# A nanobody interface with a RelE/ParE family toxin

The target was a type II toxin-antitoxin system RelE/ParE family toxin from Gammaproteobacteria.

Target sequence: MTDGNLLEIGNEYRLTNSSLSDIVLTIREVMRIFKTRYFHRWAKSENLSDSQLKTAISELMKGLHDGDLGSYIYKKRIPILGKGKRGGLRTIIAYRAEDKAFFVYGYAKNVQANITPKEKEAYKKLSKTYFDMKELELQSLLKIGELIEVL

Starting nanobody, numbered sequentially rather than by an antibody scheme: EVQLVESGGGVVQPGGSLRLSCAASGFAFSDFILYWYRQAAGIERELIASIATSGRTFYVDSVKGRFTISRDNSENTMYLQMNSLRAEDTGLYYCTAFGPVVGGPLVELAGDYWGQGTLVTVSS

Predicted starting complex, target first:
């Protein structure tokens, strides 16, 4: 017997209080993910696949990251096979829940230990612009190749 | 200091042409995506054209075929050639520059930069 959660016994509504949660989870699993042109070139040079990027976003959606820098900017490590805990690539992601994710920068730890305060402030400015874009502006960036969608 | 200065606006008859320029100082255009927006009286600014760092272009349908955006990175200047002008093209035209993340030393110039605008009036 359902009790206002639209749960129906013996039917497809059987999943109790989670029906709205299932809808929300389904929506959140369909996250639009983008790379800047700069990040795309860097990722190719590091043999970083789109599959690995999708995994990183999936983890980020669950709250797993390597630093919340504010203004929707996150540090996220992507492991490289055979590199162990100290290896791997670092990425900077503009991510807003139930919206979009943008990979904007990447580096290896042996090239750069961390981002500087000036870089951090710069990524915050870019994040604001990315999340303030209207759809037409987003489409223009896709058509001119300055953003690439990860499908 | 980062600045964008538009020029080339004026009064022109329908069917006429104008060429707008946008000169930048304080940064190199080559790492930036460049745009033209326009704002008619009482309306929000609207994107009309954009040009990638690679030189690829985008136009909204209302200007496609009539306007040409171009960039000259050696002169740190962007242009908008406007042909076959119509009354509805009247407005304040802004150039903007948005830097994609390039990392390292150039990232400190990242931002969304706007000029003050140049007025285009298409009237008989």
């Amino acid at each position: 017997m359902t009790d206002g959660n639209l749960l129906e016994i013996g039917n497809e509504y059987r999943l109790t209080n989670s029906s709205l949660s299932d809808i929300v989870l389904t929506i959140r699993e369909v996250m639009r993910i983008f790379k800047t042109r700069y990040f795309h070139r860097w990722a190719k040079s590091e043999n970083l696949s789109d599959s690995q990027l999708k995994t990183a976003i999936s983890e980020l959606m669950k709250g797993l990251h390597d630093g919340d820098l504010g203004s929707y900017i996150y540090k996220k490590r992507i492991p490289i096979l055979g590199k162990g805990k100290r290896g791997g690539l670092r990425t900077i992601i503009a991510y807003r829940a139930e919206d979009k994710a943008f990979f904007v920068y990447g580096y290896a730890k042996n090239v750069q230990a961390n981002i500087t305060p000036k870089e951090k402030e710069a990524y915050k400015k870019l994040s604001k612009t990315y999340f303030d874009m209207k759809e037409l502006e987003l489409q223009s960036l896709l058509k001119i190749g300055e953003l690439i969608e990860v499908l | 200091e980062v600045q964008l200065v538009e020029s080339g606006g004026g009064v022109v008859q329908p069917g006429g042409s104008l060429r707008l320029s946008c000169a930048a100082s304080g940064f190199a255009f080559s790492d930036f995506i460049l745009y033209w927006y326009r704002q008619a009286a009482g309306i929000e600014r609207e994107l009309i054209a954009s040009i990638a760092t690679s030189g690829r272009t985008f136009y909204v349908d209302s200007v496609k075929g009539r306007f040409t955006i171009s960039r000259d990175n050696s002169e740190n200047t962007m242009y908008l050639q406007m042909n076959s002008l119509r009354a509805e093209d009247t407005g304040l035209y802004y150039c903007t520059a948005f830097g994609p993340v390039v990392g390292g030393p150039l990232v400190e110039l990242a931002g969304d930069y706007w000029g003050q605008g140049t007025l285009v009036t298409v009237s008989s």

All structures and binding effects described here were predicted by computation, and none was measured.

## The centre of CDR3

The first step, Gly104→Met in CDR3, scored below the starting design, which remained the baseline. Glycine had only grazed target Tyr105 and Glu119, whereas methionine lay against target Tyr105 and Tyr123. Elsewhere, binder Ile33 and Val107 lost their respective contacts with target Leu141 and Glu119, and binder Thr53 lost its backbone hydrogen bond to target Glu146. The local gain apparently came at the expense of the wider fit.

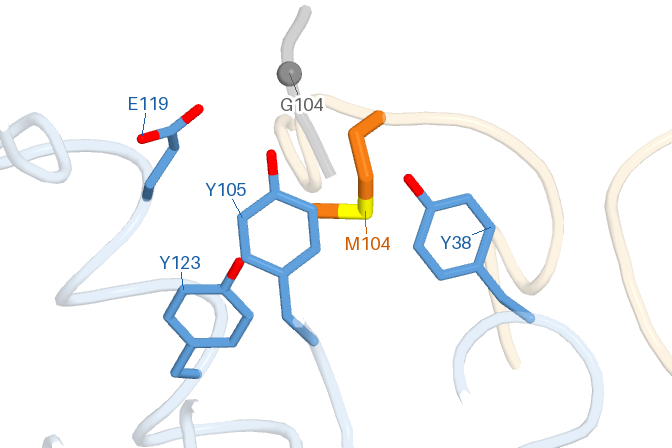
Gly104→Met near target Tyr105, Glu119 and Tyr123, with the old side chain gray, the new one orange and target residues blue. The close-ups each come from a single predicted structure, whose polar contacts are dashed; the description keeps to bonds found in a majority of the models.

Val101→Asn was predicted to bind more tightly and became the baseline. Valine had brushed only target Tyr38, while asparagine also lightly met Thr36, Tyr130 and Glu146, a partly polar setting that may suit an amide better. Binder Val102 settled against target Tyr38, although binder Glu108 gave up its salt bridge to target Lys118.

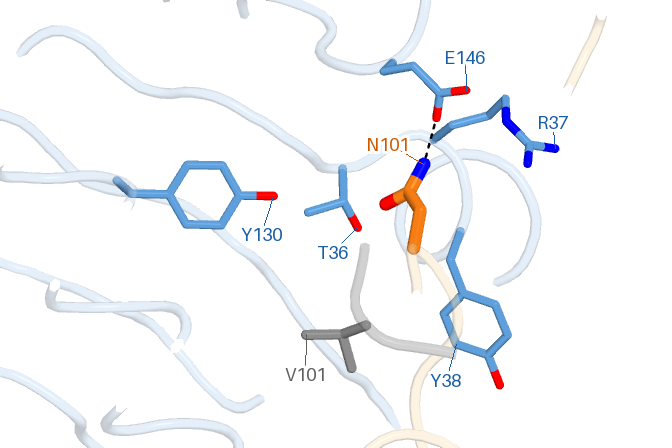
Val101→Asn near target Thr36, Tyr38, Tyr130 and Glu146, with the old binder superimposed on the new pose.

## CDR2 and the helix around target Ser140

Tyr35→Gln + Ser50→Tyr + Thr53→Lys, spanning CDR1 and CDR2, scored far below the baseline. Binder Tyr35 had lightly touched target Met133, Ser140 and Leu141. Binder Ser50 had hydrogen-bonded to target Ser140, and binder Thr53 to target Arg37 and Glu146. The mutant could not be placed reliably on the target. Larger side chains may have disrupted these bonds, but no single mutation could be blamed.

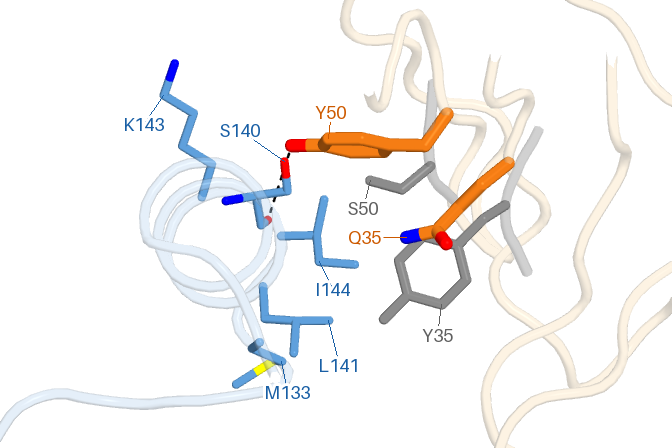
Ser50→Tyr + Tyr35→Gln beside target Met133, Ser140, Leu141 and Ile144.

Ala52→Ile was expected to reduce affinity greatly. The CDR2 alanine had fitted against target Ile144 and Glu146, and with isoleucine no dependable binding arrangement emerged. A space suited to a methyl group probably could not hold a larger, branched side chain.

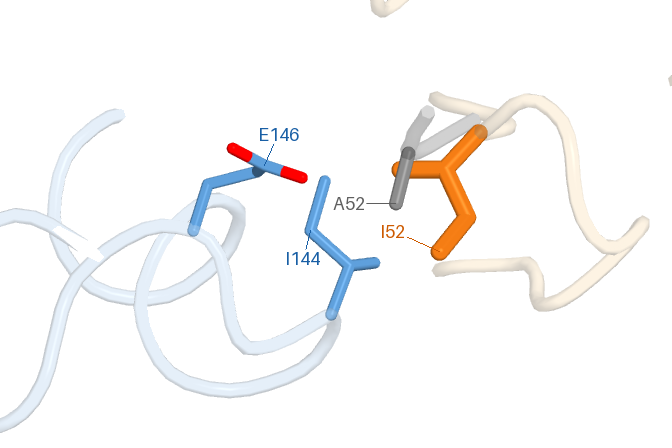
Ala52→Ile beside target Ile144 and Glu146.

With Phe58→Leu, also in CDR2, the nanobody was predicted to bind much more weakly. The aromatic ring had spanned target Leu136, Ser140 and Lys143, on successive turns of a helix. Leucine kept the latter two but lost Leu136, suggesting that hydrophobicity was insufficient without the ring's reach.

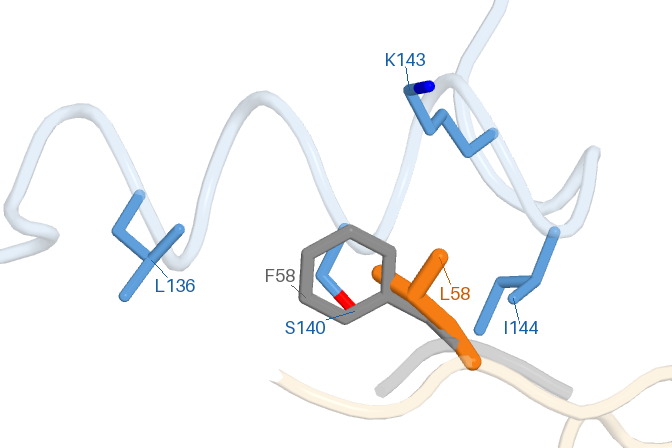
Phe58→Leu alongside target Leu136, Ser140 and Lys143.

## Packing around target Tyr38, Tyr130 and Leu141

The CDR3 combination Phe98→Arg + Gly103→Tyr + Gly104→Tyr scored far below the baseline. Binder Phe98 had nestled among target Leu126, Thr129, Tyr130 and Met133, whereas arginine only skimmed target Glu137. The new Tyr103 rested on target Tyr38, and Tyr104 scarcely reached target Glu119. The binder also lost the Thr53 backbone bond and contacts made by Val102 and Ala110. Vacating a largely hydrophobic patch was a plausible cause, though not separable from the glycine replacements.

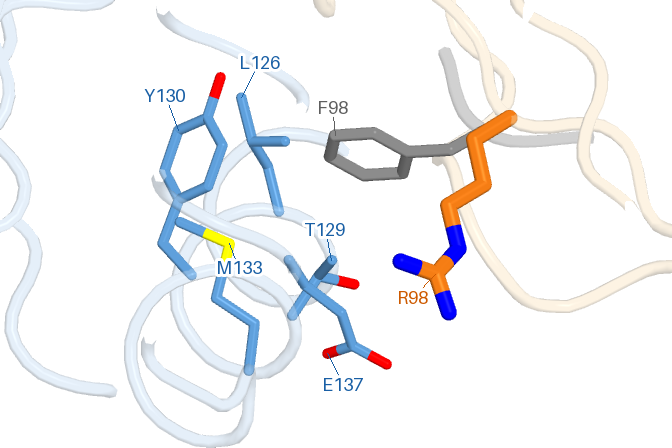
Phe98→Arg among target Leu126, Thr129, Tyr130, Met133 and Glu137.

In CDR1, Ile33→Leu was expected to reduce affinity sharply. Isoleucine had contacted target Leu141 and Glu146, but leucine retained only Glu146. Since the two side chains are isomers, the position of the branch seemed to matter more than volume.

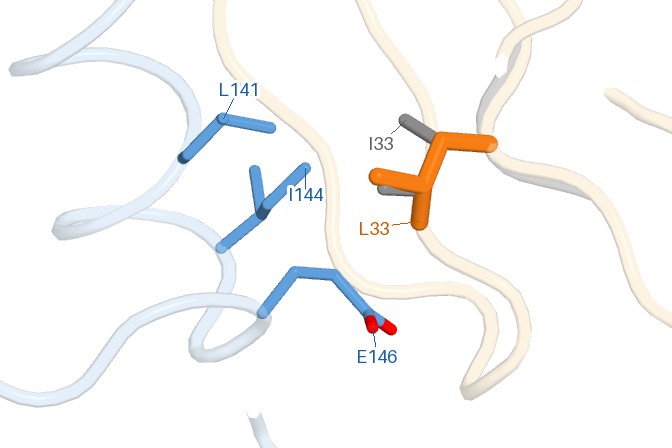
Ile33→Leu near target Leu141, Ile144 and Glu146.

Phe58→Met scored below the baseline. Like leucine at this position, methionine kept target Ser140 and Lys143 and lost Leu136. Its penalty was smaller, a difference the contacts did not explain, but both results suggested that the broad ring best covered this helix.

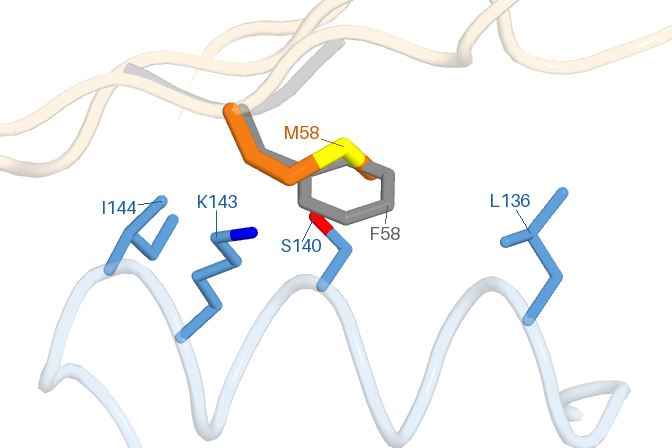
Phe58→Met alongside target Leu136, Ser140 and Lys143.

The Val102→Trp mutant was predicted to bind more weakly. This CDR3 position exchanged target Tyr38 for Thr36, while binder Phe98 parted from target Met133 and binder Ala110 from target Ala122. Accommodating the bulky indole may have shifted the rest of the loop.

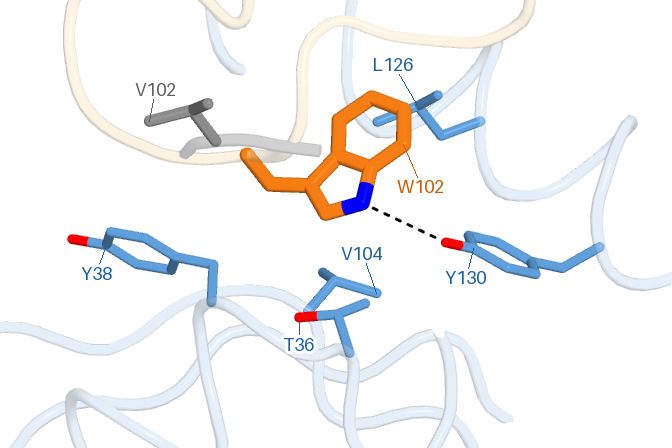
Val102→Trp near target Thr36, Tyr38, Leu126 and Tyr130.

## Polar contacts and small residues in the loops

Ser50→Asp scored far below the baseline. Aspartate preserved the hydrogen bond to target Ser140, yet binder Ile33 lost target Leu141 and binder Phe98 lost target Met133. A carboxylate is costly to withdraw from water, which may have made it a poor substitute for the neutral hydroxyl.

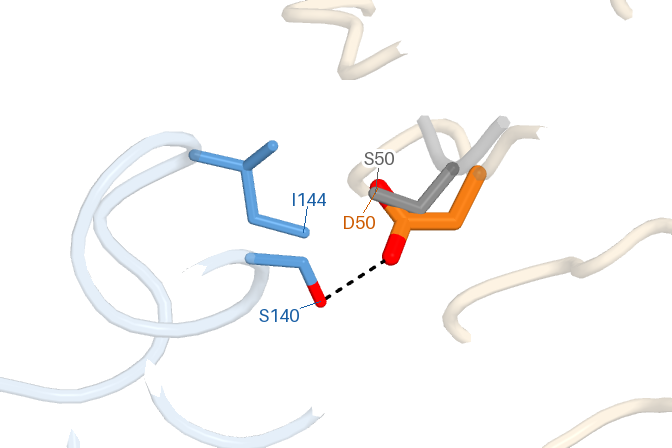
Ser50→Asp beside target Ser140 and Ile144.

Much weaker binding was predicted for Asn101→Lys + Gly103→Phe + Asp112→Pro in CDR3. Lysine found no lasting partner in place of asparagine's light contacts. Phenylalanine grazed only target Tyr38, where glycine had also neared Tyr105 and Tyr123, and proline loosened the contact with target Thr129. Losses extended to binder Ile33, Ala52 and Thr53, suggesting a broad shift that could not be assigned to one mutation.

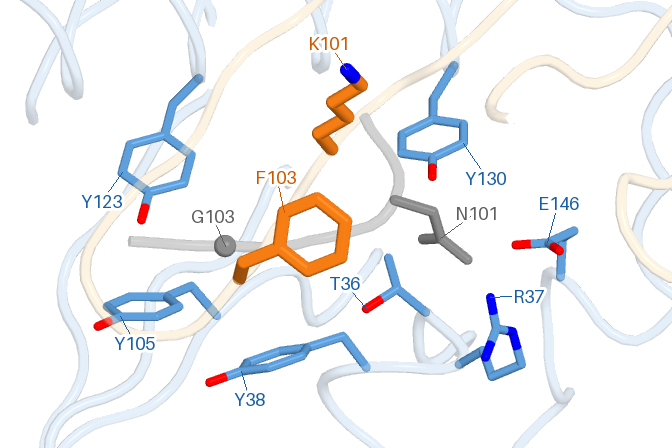
Asn101→Lys + Gly103→Phe near target Tyr38, Tyr105, Tyr123 and Tyr130.

Glu108→Asp, further along CDR3, was expected to reduce affinity substantially. Glutamate had lain against target Lys118, whereas aspartate made only glancing contact with target Lys125. Binder Ile33, Val107 and Ala110 also lost packing. With the charge unchanged, the shorter reach was the likely difficulty.

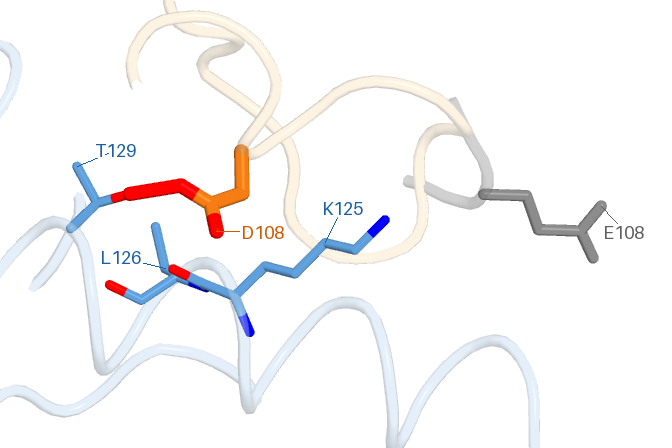
Glu108→Asp near target Lys125, Leu126 and Thr129, with the old binder superimposed on the new pose.

Ile33→Val + Thr53→Ser + Ala110→Pro, with a mutation in each CDR, scored far below the baseline. Valine kept target Glu146 but traded Leu141 for Ile144. Serine lost threonine's hydrogen bonds to target Arg37 and Glu146 despite retaining a hydroxyl, and proline left target Ala122 and Leu126 for a faint contact with Lys125. Any of these losses could have contributed.

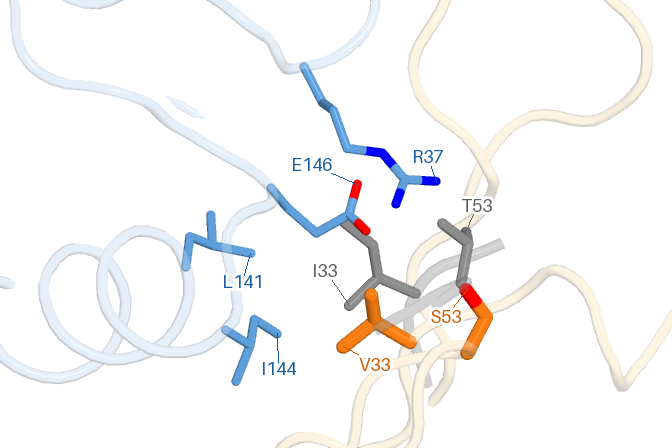
Ile33→Val + Thr53→Ser beside target Arg37, Leu141, Ile144 and Glu146.

With Gly103→Trp alone, binding was predicted to be far weaker. Glycine had sat lightly among target Tyr38, Tyr105 and Tyr123. Tryptophan pressed against Tyr38, but the binder lost the Thr53 backbone bond and the contacts of Ile33 and Phe98 with target Leu141 and Met133, respectively. As with the earlier combinations placing tyrosine or phenylalanine here, the loop seemed to need glycine's small size or flexibility.

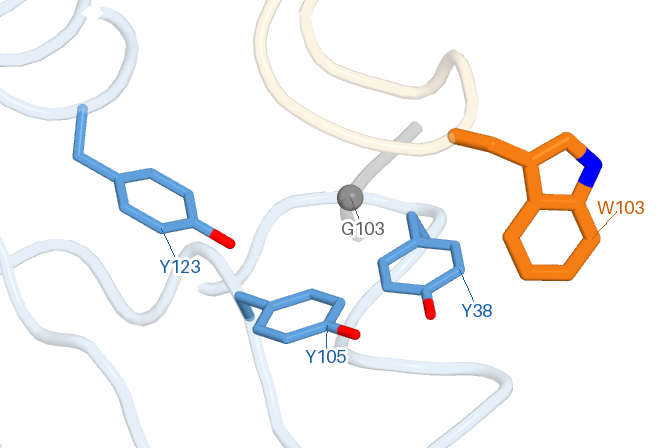
Gly103→Trp among target Tyr38, Tyr105 and Tyr123.

Ser50→Leu scored below the baseline. Leucine replaced the hydrogen bond to target Ser140 with packing against Ser140 and Ile144. It cost less than aspartate, which had kept the bond, so the site appeared to prefer a small, neutral polar group and to tolerate nonpolar bulk better than negative charge.

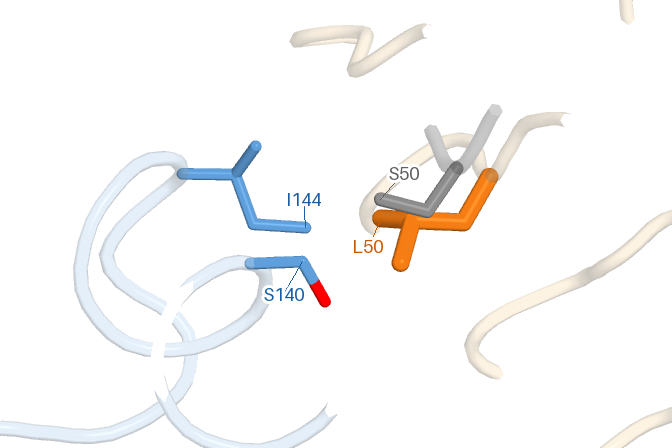
Ser50→Leu beside target Ser140 and Ile144.

## The CDR3 backbone and the contacts at target Ile144

Pro100→Ser was expected to enhance affinity and joined Asn101 in the baseline. Proline had made no persistent contact, whereas serine lightly met target Tyr38, Leu126 and Tyr130. Binder Asn101 now packed against target Tyr38, binder Val102 moved from there to target Tyr105, and binder Tyr35 closed onto target Leu141, although binder Val107 lost target Tyr123. Releasing proline's backbone constraint probably let CDR3 settle more favorably.

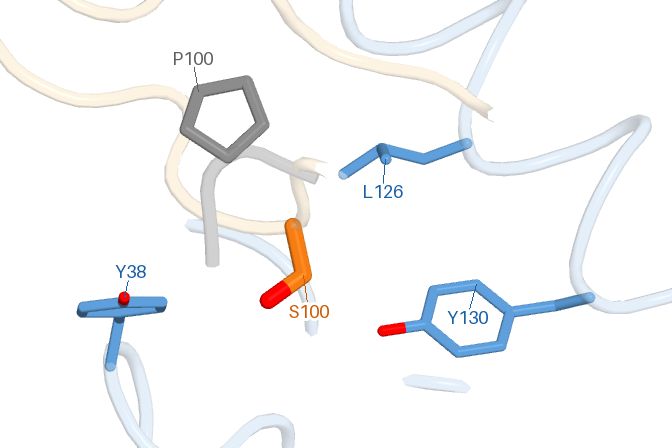
Pro100→Ser near target Tyr38, Leu126 and Tyr130.

Ala52→Ser + Arg56→Ser + Pro105→Arg scored far below this new baseline. Both CDR2 serines kept contact with target Ile144, but position 52 lost target Glu146. Binder position 105 had no stable partner before or after. Binder Ile33 and Tyr35 both withdrew from target Leu141, and the Thr53 backbone bond disappeared. A disturbed fit around position 52 was one possible cause, though it was not isolated.

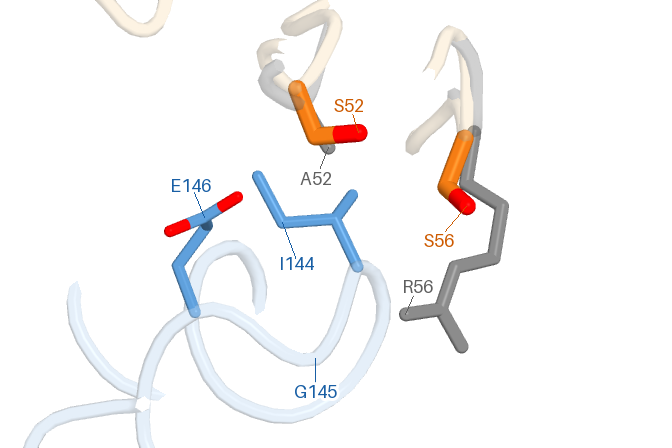
Ala52→Ser + Arg56→Ser beside target Ile144, Gly145 and Glu146.

Arg56→Ser + Gly99→Asn + Asp112→Arg was predicted to bind more tightly, and all three mutations were retained. Position 56 still rested on target Ile144, and position 99 still grazed target Leu126. At position 112, aspartate's hydrogen bond to target Thr129 gave way to a salt bridge between arginine and target Glu137. Binder Tyr35 gained a hydrogen bond and packing with that glutamate, while binder Tyr37 lost its packing there but kept its hydrogen bond. Better pairing of this acidic residue was the likeliest explanation, although none of the three mutations was tested alone.

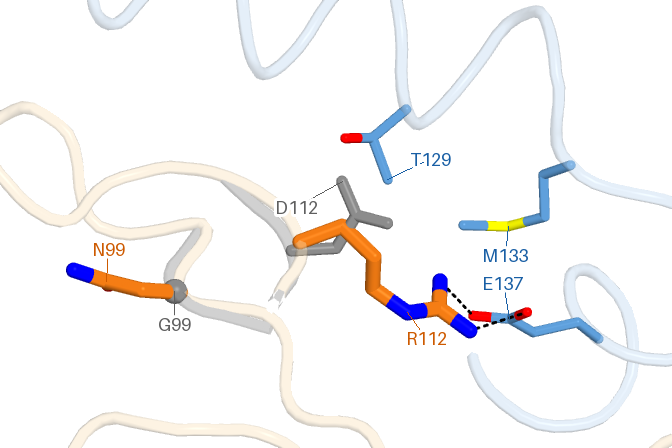
Asp112→Arg + Gly99→Asn near target Thr129, Met133 and Glu137.

## The interface as a whole

The best design carried Arg56→Ser + Gly99→Asn + Pro100→Ser + Val101→Asn + Asp112→Arg. It scored far above the starting nanobody, and its interface was predicted with confidence.

Final sequence: EVQLVESGGGVVQPGGSLRLSCAASGFAFSDFILYWYRQAAGIERELIASIATSGSTFYVDSVKGRFTISRDNSENTMYLQMNSLRAEDTGLYYCTAFNSNVGGPLVELAGRYWGQGTLVTVSS

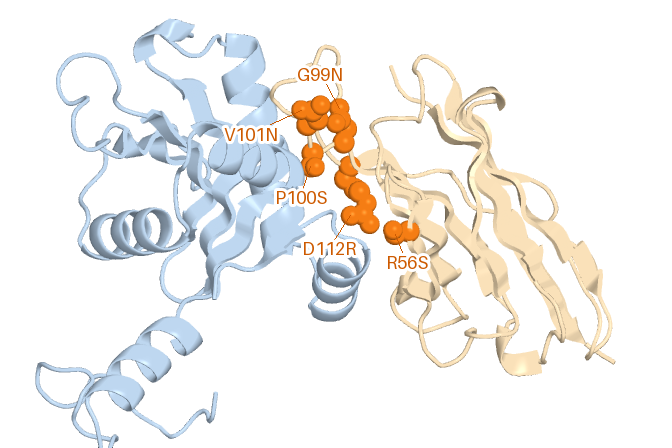
The final complex, with the target pale blue, the binder pale orange and side chains that differ from the start shown as orange spheres.

The predictions favored a binder with precisely shaped hydrophobic anchors: Ile33 against target Leu141, a small Ala52 beside target Ile144 and Glu146, and aromatic rings at position 58, reaching target Leu136, and position 98, covering target Leu126, Thr129 and Tyr130. Framework residues Leu47 and Val60 added packing against target Leu136.

Among polar contacts, they favored neutral hydroxyls at binder Ser50, for target Ser140, and binder Thr53, for target Arg37 and Glu146. In the best model, binder Glu44 and the long acidic side chain of Glu108 paired with target Lys134 and Lys118, respectively, while binder Tyr35, Tyr37 and Arg112 converged on target Glu137. Within CDR3, small polar residues were preferred at positions 100 and 101.

The changes to avoid, on these predictions, were added bulk at binder positions 52 and 102 to 104, negative charge at 50, and seemingly conservative replacements at 33, 58 and 108. New local packing was generally disfavored when it came with the loss of established contacts at target Leu141 and Glu146.